# Nanobody variants against a RelE/ParE family toxin

The target is a type II toxin-antitoxin system RelE/ParE family toxin from Bacillales.

Target sequence: MYDIKFASKRVEKEMKSFSKDEIKMIEEAMNILSKNPRPANLDFGSVNRCTDVKRIKAKRLRVFYMIDDKNAVVQIGKIENRDSHCYGKDPRTWFQSRVC

Starting nanobody, numbered sequentially: QVQLQESGGGLVQAGGSLRLSCAASEHTYVGFVMGWFRQAPGKEREFVAAIRWYDGDTYYADSVKGRFTISRDNAKRTQYLQMSSLKPEDTAVYYCAASFSYSLRPKPSDYDYWGQGTQVTVSS

Predicted structure:
């Protein structure tokens, strides 16, 4: 079972922008990832040109994360609502440790 | 700013019961795991119990197993500590805490938000 953490306080603050229904979708997605960080569904994949960063789709939300198998940790780096904002930010800025 | 607020503390006779409540001051989530810690005078803060919001999974300190029950109401985003068979050694300030870790953790350093505390006094 994997420990789920937010990679930064920025992600924590961004949770305020989601509705109650969206928060429930995020919690359900995190429960799935804690049991299997590479699910067979949810459109699981790697971010293009940054394969250390994984993504899943939870309804209209996208969750970007890293997997640390050695310590059994999943770090959530970004959650975005496709309909509200699509930021072209570099995934390497979402995590405190070096990625990609 | 998110704040946790405990309630339900007080004075109770040994063998009695109390129920503590903890809620966030805002509608937003403050973490995925909620916990209770306690601190007696001159002692370090000690883990009591923890619960995960999503599935209600729980973890208890050995000293309270079978006597204390942690629960939650997801609709109200409120968690409860039902304390039964209270002993004088349960006398402490009880703190509600929240963590963005998804796993149930007993160390205070794993918790991001803390309440102000509520006094529980168990008389002999």
């Amino acid at each position: 079972m994997y420990d789920i953490k937010f990679a930064s306080k920025r992600v924590e603050k961004e949770m305020k922008s989601f509705s109650k229904d969206e928060i429930k979708m995020i919690e359900e997605a995190m429960n799935i990832l804690s049991k299997n960080p590479r699910p067979a569904n949810l459109d699981f994949g790697s971010v293009n040109r940054c394969t250390d960063v994984k993504r899943i789709k939870a309804k209209r939300l996208r969750v970007f994360y890293m997997i640390d198998d050695k310590n059994a940790v999943v770090q959530i780096g970004k959650i975005e609502n496709r309909d509200s904002h699509c930021y072209g930010k570099d995934p390497r800025t979402w995590f405190q440790s070096r990625v990609c | 700013q998110v704040q946790l607020q405990e309630s339900g503390g007080g004075l109770v006779q040994a063998g009695g019961s109390l129920r503590l409540s903890c809620a966030a001051s805002e509608h937003t989530y403050v973490g995925f795991v909620m916990g209770w810690f306690r601190q007696a005078p001159g002692k370090e803060r000690e883990f009591v119990a923890a619960i995960r919001w999503y599935d209600g999974d729980t973890y208890y300190a050995d000293s309270v197993k079978g006597r204390f029950t942690i629960s939650r109401d997801n609709a109200k985003r409120t968690q409860y500590l039902q304390m039964s068979s209270l002993k004088p050694e349960d006398t402490a300030v009880y703190y509600c805490a929240a963590s963005f870790s998804y796993s149930l953790r007993p160390k205070p350093s794993d918790y991001d938000y803390w309440g102000q505390g509520t006094q529980v006094t168990v008389s002999s």

All structures and binding outcomes here are computed predictions, not assay measurements.

## Variant 1

The binder mutation p.Phe100Lys replaces a CDR3 ring that packs against target Phe6 and Glu12. Does this variant bind less or more avidly than the parent sequence, the best design so far?

Prediction: Much less avidly. No reliable pose emerges, possibly because lysine covers Phe6 poorly.

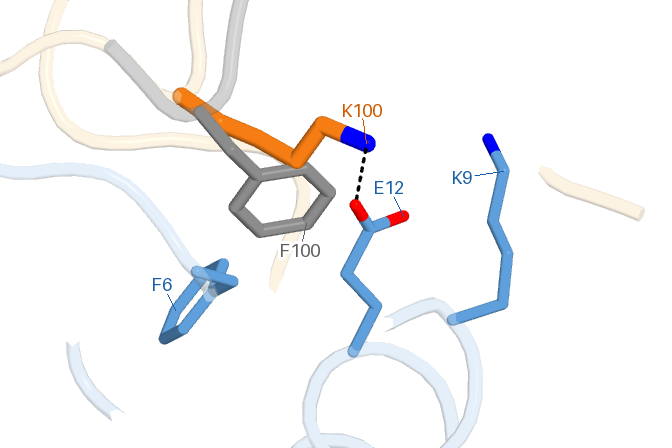
The p.Phe100Lys site with target Phe6, Lys9 and Glu12, showing the old side chain in gray, the new in orange and target residues in blue. The close-ups each come from a single predicted structure, whose polar contacts are dashed; the description keeps to bonds found in a majority of the models.

## Variant 2

Here p.Phe100Lys joins p.Lys107Ala, at a CDR3 position without lasting target contact. Does the pair strengthen, weaken or preserve binding?

Prediction: It greatly weakens binding. The pose is again uncertain, so removing Lys107 offers no apparent rescue.

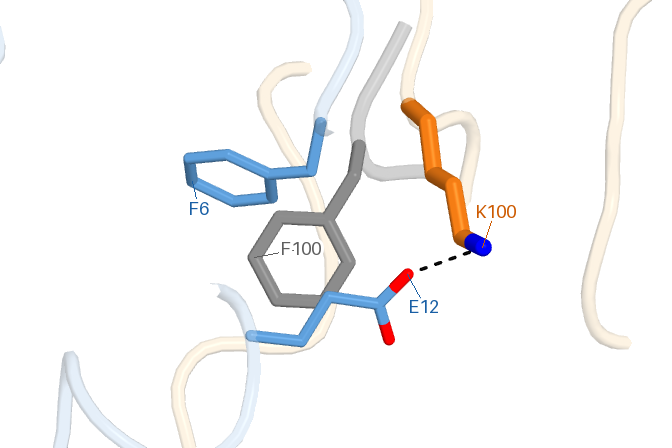
The p.Phe100Lys site beside target Phe6 and Glu12.

## Variant 3

In CDR1, p.Gly31Ile enlarges a residue with no stable contact, while p.Phe100Arg replaces the ring against target Phe6. Do they weaken the interaction?

Prediction: Yes. The binder cannot be placed reliably. Losing the ring may contribute, but neither mutation is isolated.

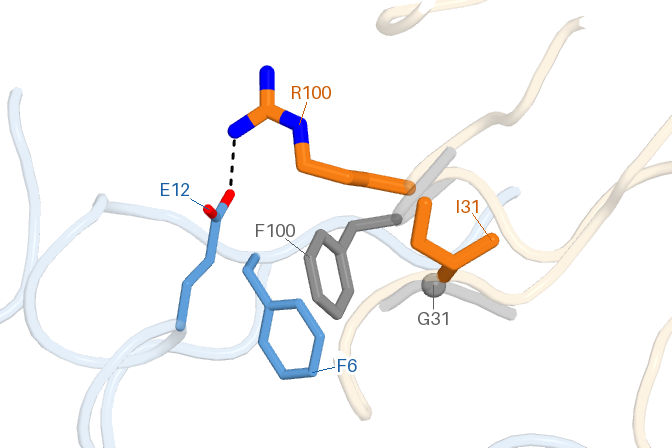
The p.Gly31Ile and p.Phe100Arg sites with target Phe6 and Glu12.

## Variant 4

With p.Phe100Ser, a small polar residue replaces the same ring. Is binding increased, decreased or unchanged?

Prediction: Sharply decreased. No dependable pose results. Since serine also fares poorly, lost aromatic packing is a likelier cause than added charge alone.

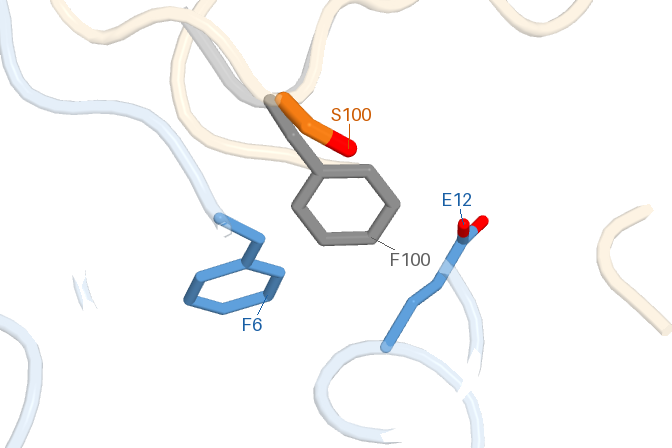
The p.Phe100Ser variant overlaid on the parent pose, with target Phe6 and Glu12.

## Variant 5

The CDR1 mutation p.Phe32His alters a ring resting on target Phe6, Glu27 and Met30. Does this variant bind less or more avidly?

Prediction: Less avidly. Its placement is uncertain. Histidine is smaller and more polar, which probably suits this largely hydrophobic patch poorly.

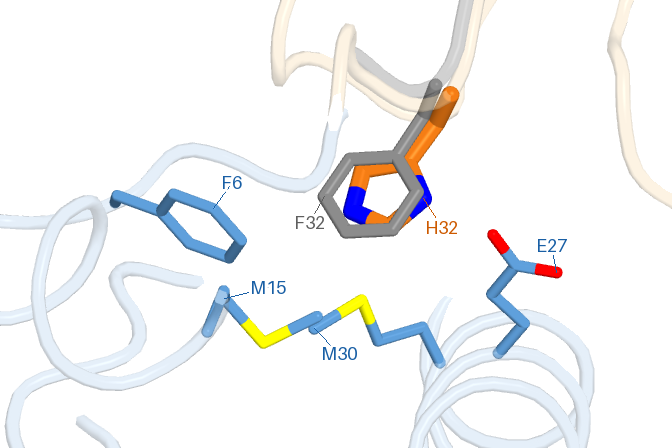
The p.Phe32His site with target Phe6, Met15, Glu27 and Met30.

## Variant 6

This variant combines p.Tyr102His and p.Ser103Tyr in CDR3. Tyr102 pairs backbones with target Ile4, packs against Ile4, Met30, Asn31 and Ser34, and hydrogen-bonds to Asn31. Ser103 hydrogen-bonds to target Asp3. Is binding strengthened, weakened or preserved?

Prediction: Roughly preserved, and the parent sequence stays. The pose changes, however. His102 hydrogen-bonds to the backbone of target Lys16 and Phe18 and packs against Lys16 and Ile23, while Tyr103 finds no regular partner. This says little about how either fits the original site.

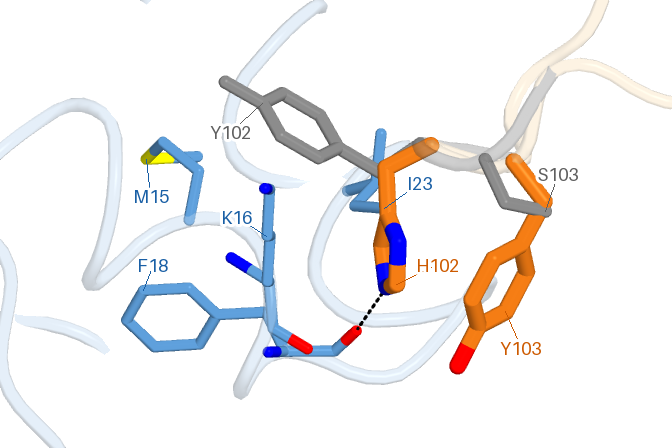
The p.Tyr102His and p.Ser103Tyr sites, with the old binder overlaid on the new pose near target Met15, Lys16, Phe18 and Ile23.

## Variant 7

The mutation p.Arg52Ser shortens a CDR2 residue with no consistent target contact. Does it weaken the interaction?

Prediction: Yes, greatly. No trustworthy pose remains, which the contacts do not explain.

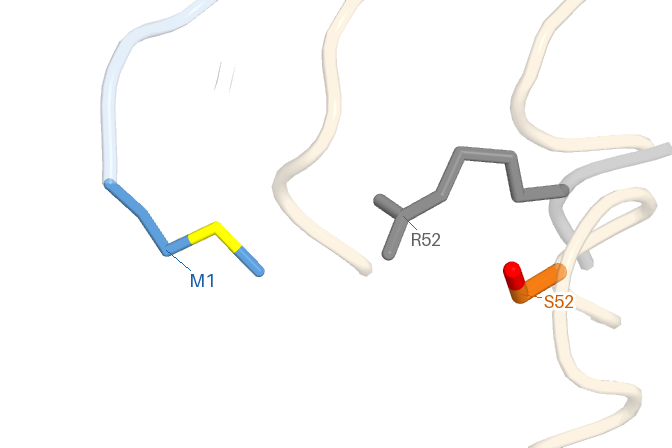
The p.Arg52Ser site with target Met1.

## Variant 8

Here p.Phe100Leu replaces the ring against target Phe6, and p.Ser103Pro replaces a hydrogen-bond partner of target Asp3. Is binding increased, decreased or unchanged?

Prediction: Greatly decreased. The pose is unresolved. Leucine lacks a flat aromatic face and proline lacks a backbone NH, so either could be responsible.

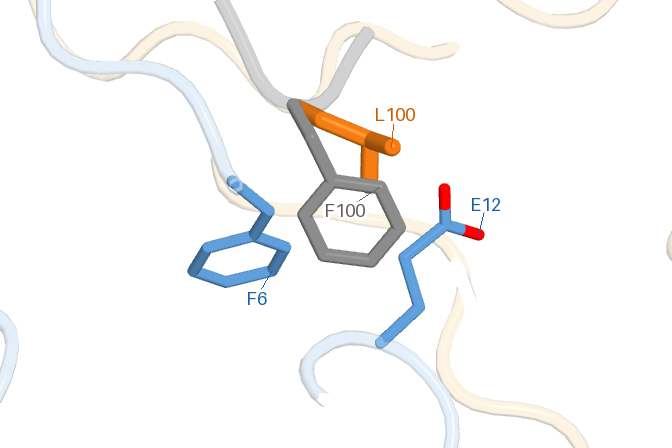
The p.Phe100Leu site beside target Phe6 and Glu12.

## Variant 9

The CDR3 mutations p.Ser101Pro and p.Ser103Thr change two serines that hydrogen-bond to target Asp3. Does this variant bind less or more avidly?

Prediction: Far less avidly. No clear binding mode appears. Proline or branched threonine might distort the loop beside the target strand.

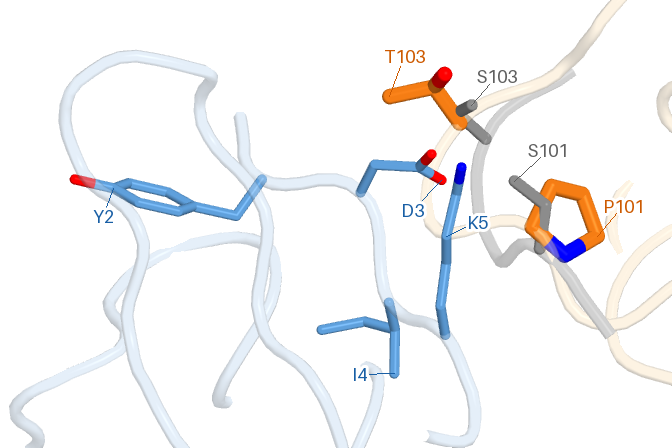
The p.Ser101Pro and p.Ser103Thr variant overlaid on the parent pose, with target Tyr2, Asp3, Ile4 and Lys5.

## Variant 10

Together, p.Phe100Arg and p.Ser101Ala remove the ring against target Phe6 and a hydroxyl beside target Asp3. Is binding strengthened, weakened or preserved?

Prediction: Greatly weakened. The binder lacks a reliable placement. This fits a need for Phe100, although alanine may contribute.

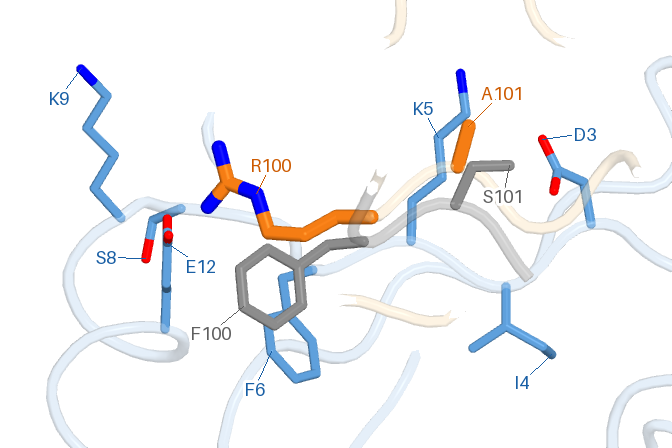
The p.Phe100Arg and p.Ser101Ala variant overlaid on the parent pose, with target residues including Asp3, Phe6 and Glu12.

## Variant 11

In CDR3, p.Ser103Asn and p.Arg105Ile alter two partners of target Asp3, one hydrogen-bonded and the other salt-bridged. Do they weaken the interaction?

Prediction: No, it is essentially unaffected, and the parent sequence stays. Asn103 keeps the backbone hydrogen bond and packs against Asp3. Ile105 makes no lasting contact, and binder Tyr113 stops packing against target Glu12. The salt bridge seems dispensable, unless asparagine compensates.

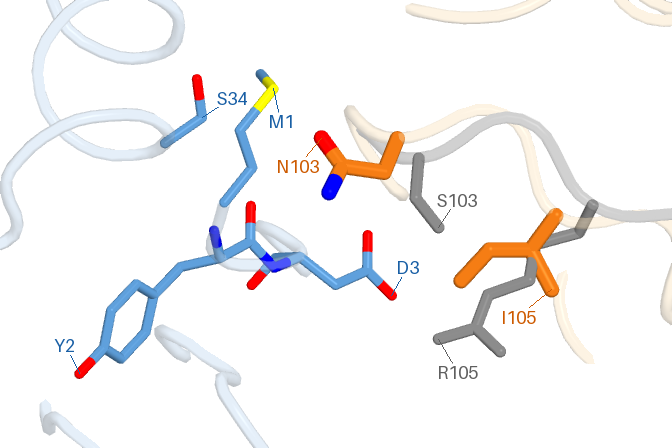
The p.Ser103Asn and p.Arg105Ile sites with target Met1, Tyr2, Asp3 and Ser34.

## Variant 12

The CDR2 mutation p.Tyr54Trp enlarges a ring lying against target Glu27, Glu28 and Asn31. Is binding increased, decreased or unchanged?

Prediction: Sharply decreased. No convincing pose forms. Tryptophan may be too bulky or hydrophobic for this polar helix surface.

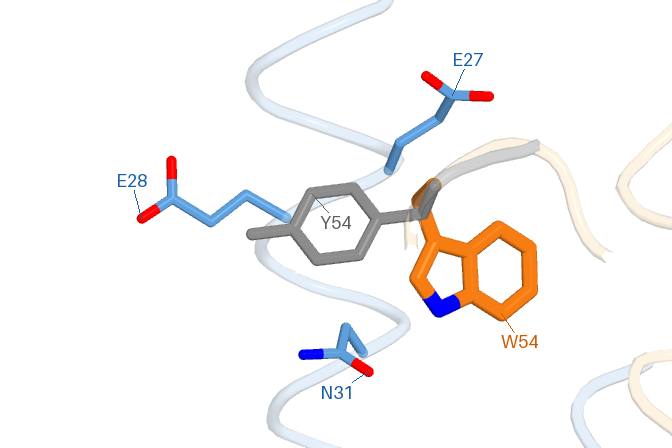
The p.Tyr54Trp variant overlaid on the parent pose, with target Glu27, Glu28 and Asn31.

## Variant 13

Here p.Phe32Tyr adds a hydroxyl to the ring against target Phe6, Glu27 and Met30. In CDR3, p.Tyr113Asn replaces a residue that packs against and hydrogen-bonds to target Glu12. Does this variant bind less or more avidly?

Prediction: Much less avidly. The pose is undetermined. As with histidine, added polarity at position 32 may hurt, but losing Tyr113 could also explain it.

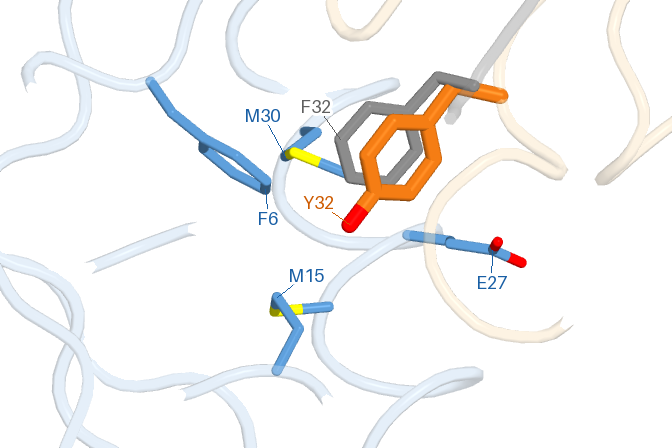
The p.Phe32Tyr site with target Phe6, Met15, Glu27 and Met30.

## Variant 14

The mutation p.Tyr102Trp enlarges the ring between target strand residue Ile4 and helix residues Met30, Asn31 and Ser34. Is binding strengthened, weakened or preserved?

Prediction: Greatly strengthened, and this variant becomes the parent sequence. Trp102 keeps that packing and the backbone pairing with Ile4. It gives up the hydrogen bond to Asn31, but reaches target Glu27 and gains a backbone hydrogen bond with Asp3.

Elsewhere, binder Phe100 now touches target Met15, while binder Arg77 loses its salt bridge to Glu27 and Tyr113 its packing against Glu12. The broader indole probably fills the space between strand and helix well enough to outweigh these losses.

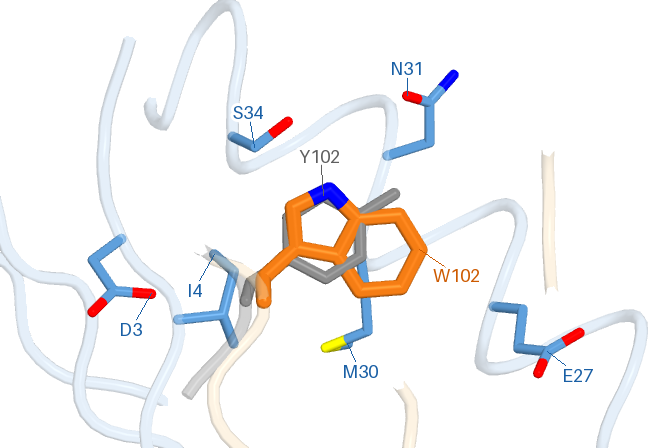
The p.Tyr102Trp site with target Asp3, Ile4, Glu27, Met30, Asn31 and Ser34.

## Variant 15

With Trp102 in place, p.Phe100Lys replaces a ring touching target Phe6, Glu12 and Met15. Does it weaken the interaction?

Prediction: Yes, so Phe100 stays. Lys100 packs against Phe6 and Glu12 and forms a salt bridge with Glu12, but loses Met15. Hydrogen bonds from binder Tyr29 to target Glu27 and binder Tyr113 to Glu12 also disappear. The charge pair apparently cannot replace aromatic packing.

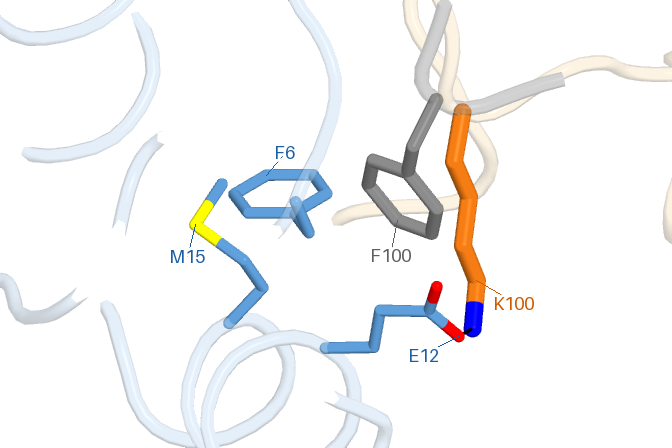
The p.Phe100Lys site with target Phe6, Glu12 and Met15.

## Variant 16

This variant combines p.Ser101Phe and p.Ser103Gly. In the parent sequence, Ser101 only grazes target Asp3, Ile4 and Lys5, while Ser103 makes a backbone hydrogen bond with Asp3. Is binding increased, decreased or unchanged?

Prediction: Increased, and both mutations are kept. Phe101 packs against Lys5, plausibly along its hydrocarbon stem. Gly103 retains the backbone bond, which needs no side chain. Their separate contributions are unknown.

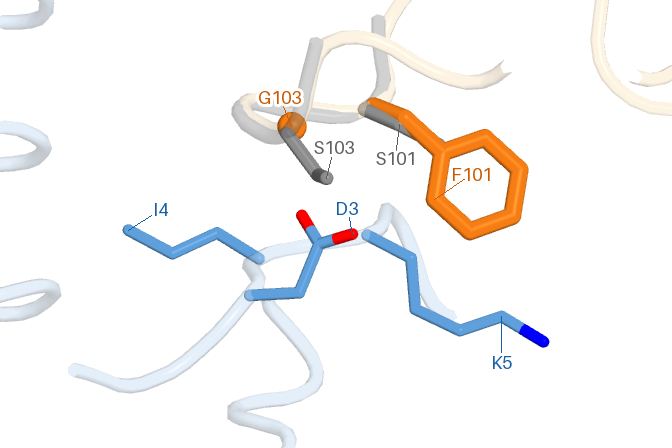
The p.Ser101Phe and p.Ser103Gly sites with target Asp3, Ile4 and Lys5.

## What this target wants from a binder

The best design carries p.Ser101Phe, p.Tyr102Trp and p.Ser103Gly. It has a confidently modelled interface and is predicted to bind far better than the starting nanobody.

Final sequence: QVQLQESGGGLVQAGGSLRLSCAASEHTYVGFVMGWFRQAPGKEREFVAAIRWYDGDTYYADSVKGRFTISRDNAKRTQYLQMSSLKPEDTAVYYCAASFFWGLRPKPSDYDYWGQGTQVTVSS

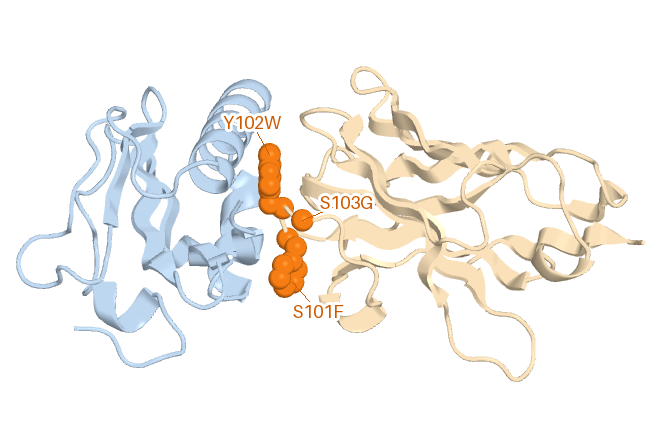
The final complex, with the target pale blue, the binder pale orange and the changed side chains as orange spheres.

The predictions favor aromatic packing beside a CDR3 backbone paired with the target strand. Binder Trp102 bridges target Ile4 and the helix around Met30, while binder Phe32 and Phe100 cover target Phe6 and Met15. Binder Tyr29 lies against target Met15 and Ile23, and Tyr54 suits the polar surface around target Glu28 and Asn31.

Phe101 against target Lys5 is favored together with Gly103, where backbone bonding to target Asp3 seems to matter more than the side chain. Salt bridges join binder Arg105 to target Asp3 and binder Asp112 to target Lys9, although the first appears replaceable and Asp112 also sits near the like-charged target Glu12.

The predictions argue against charged or small polar residues at binder position 100, histidine at 32, tryptophan at 54 and serine in place of Arg52. Tyrosine at 32 and proline at 101 or 103 are also suspect, though each appears only alongside another mutation.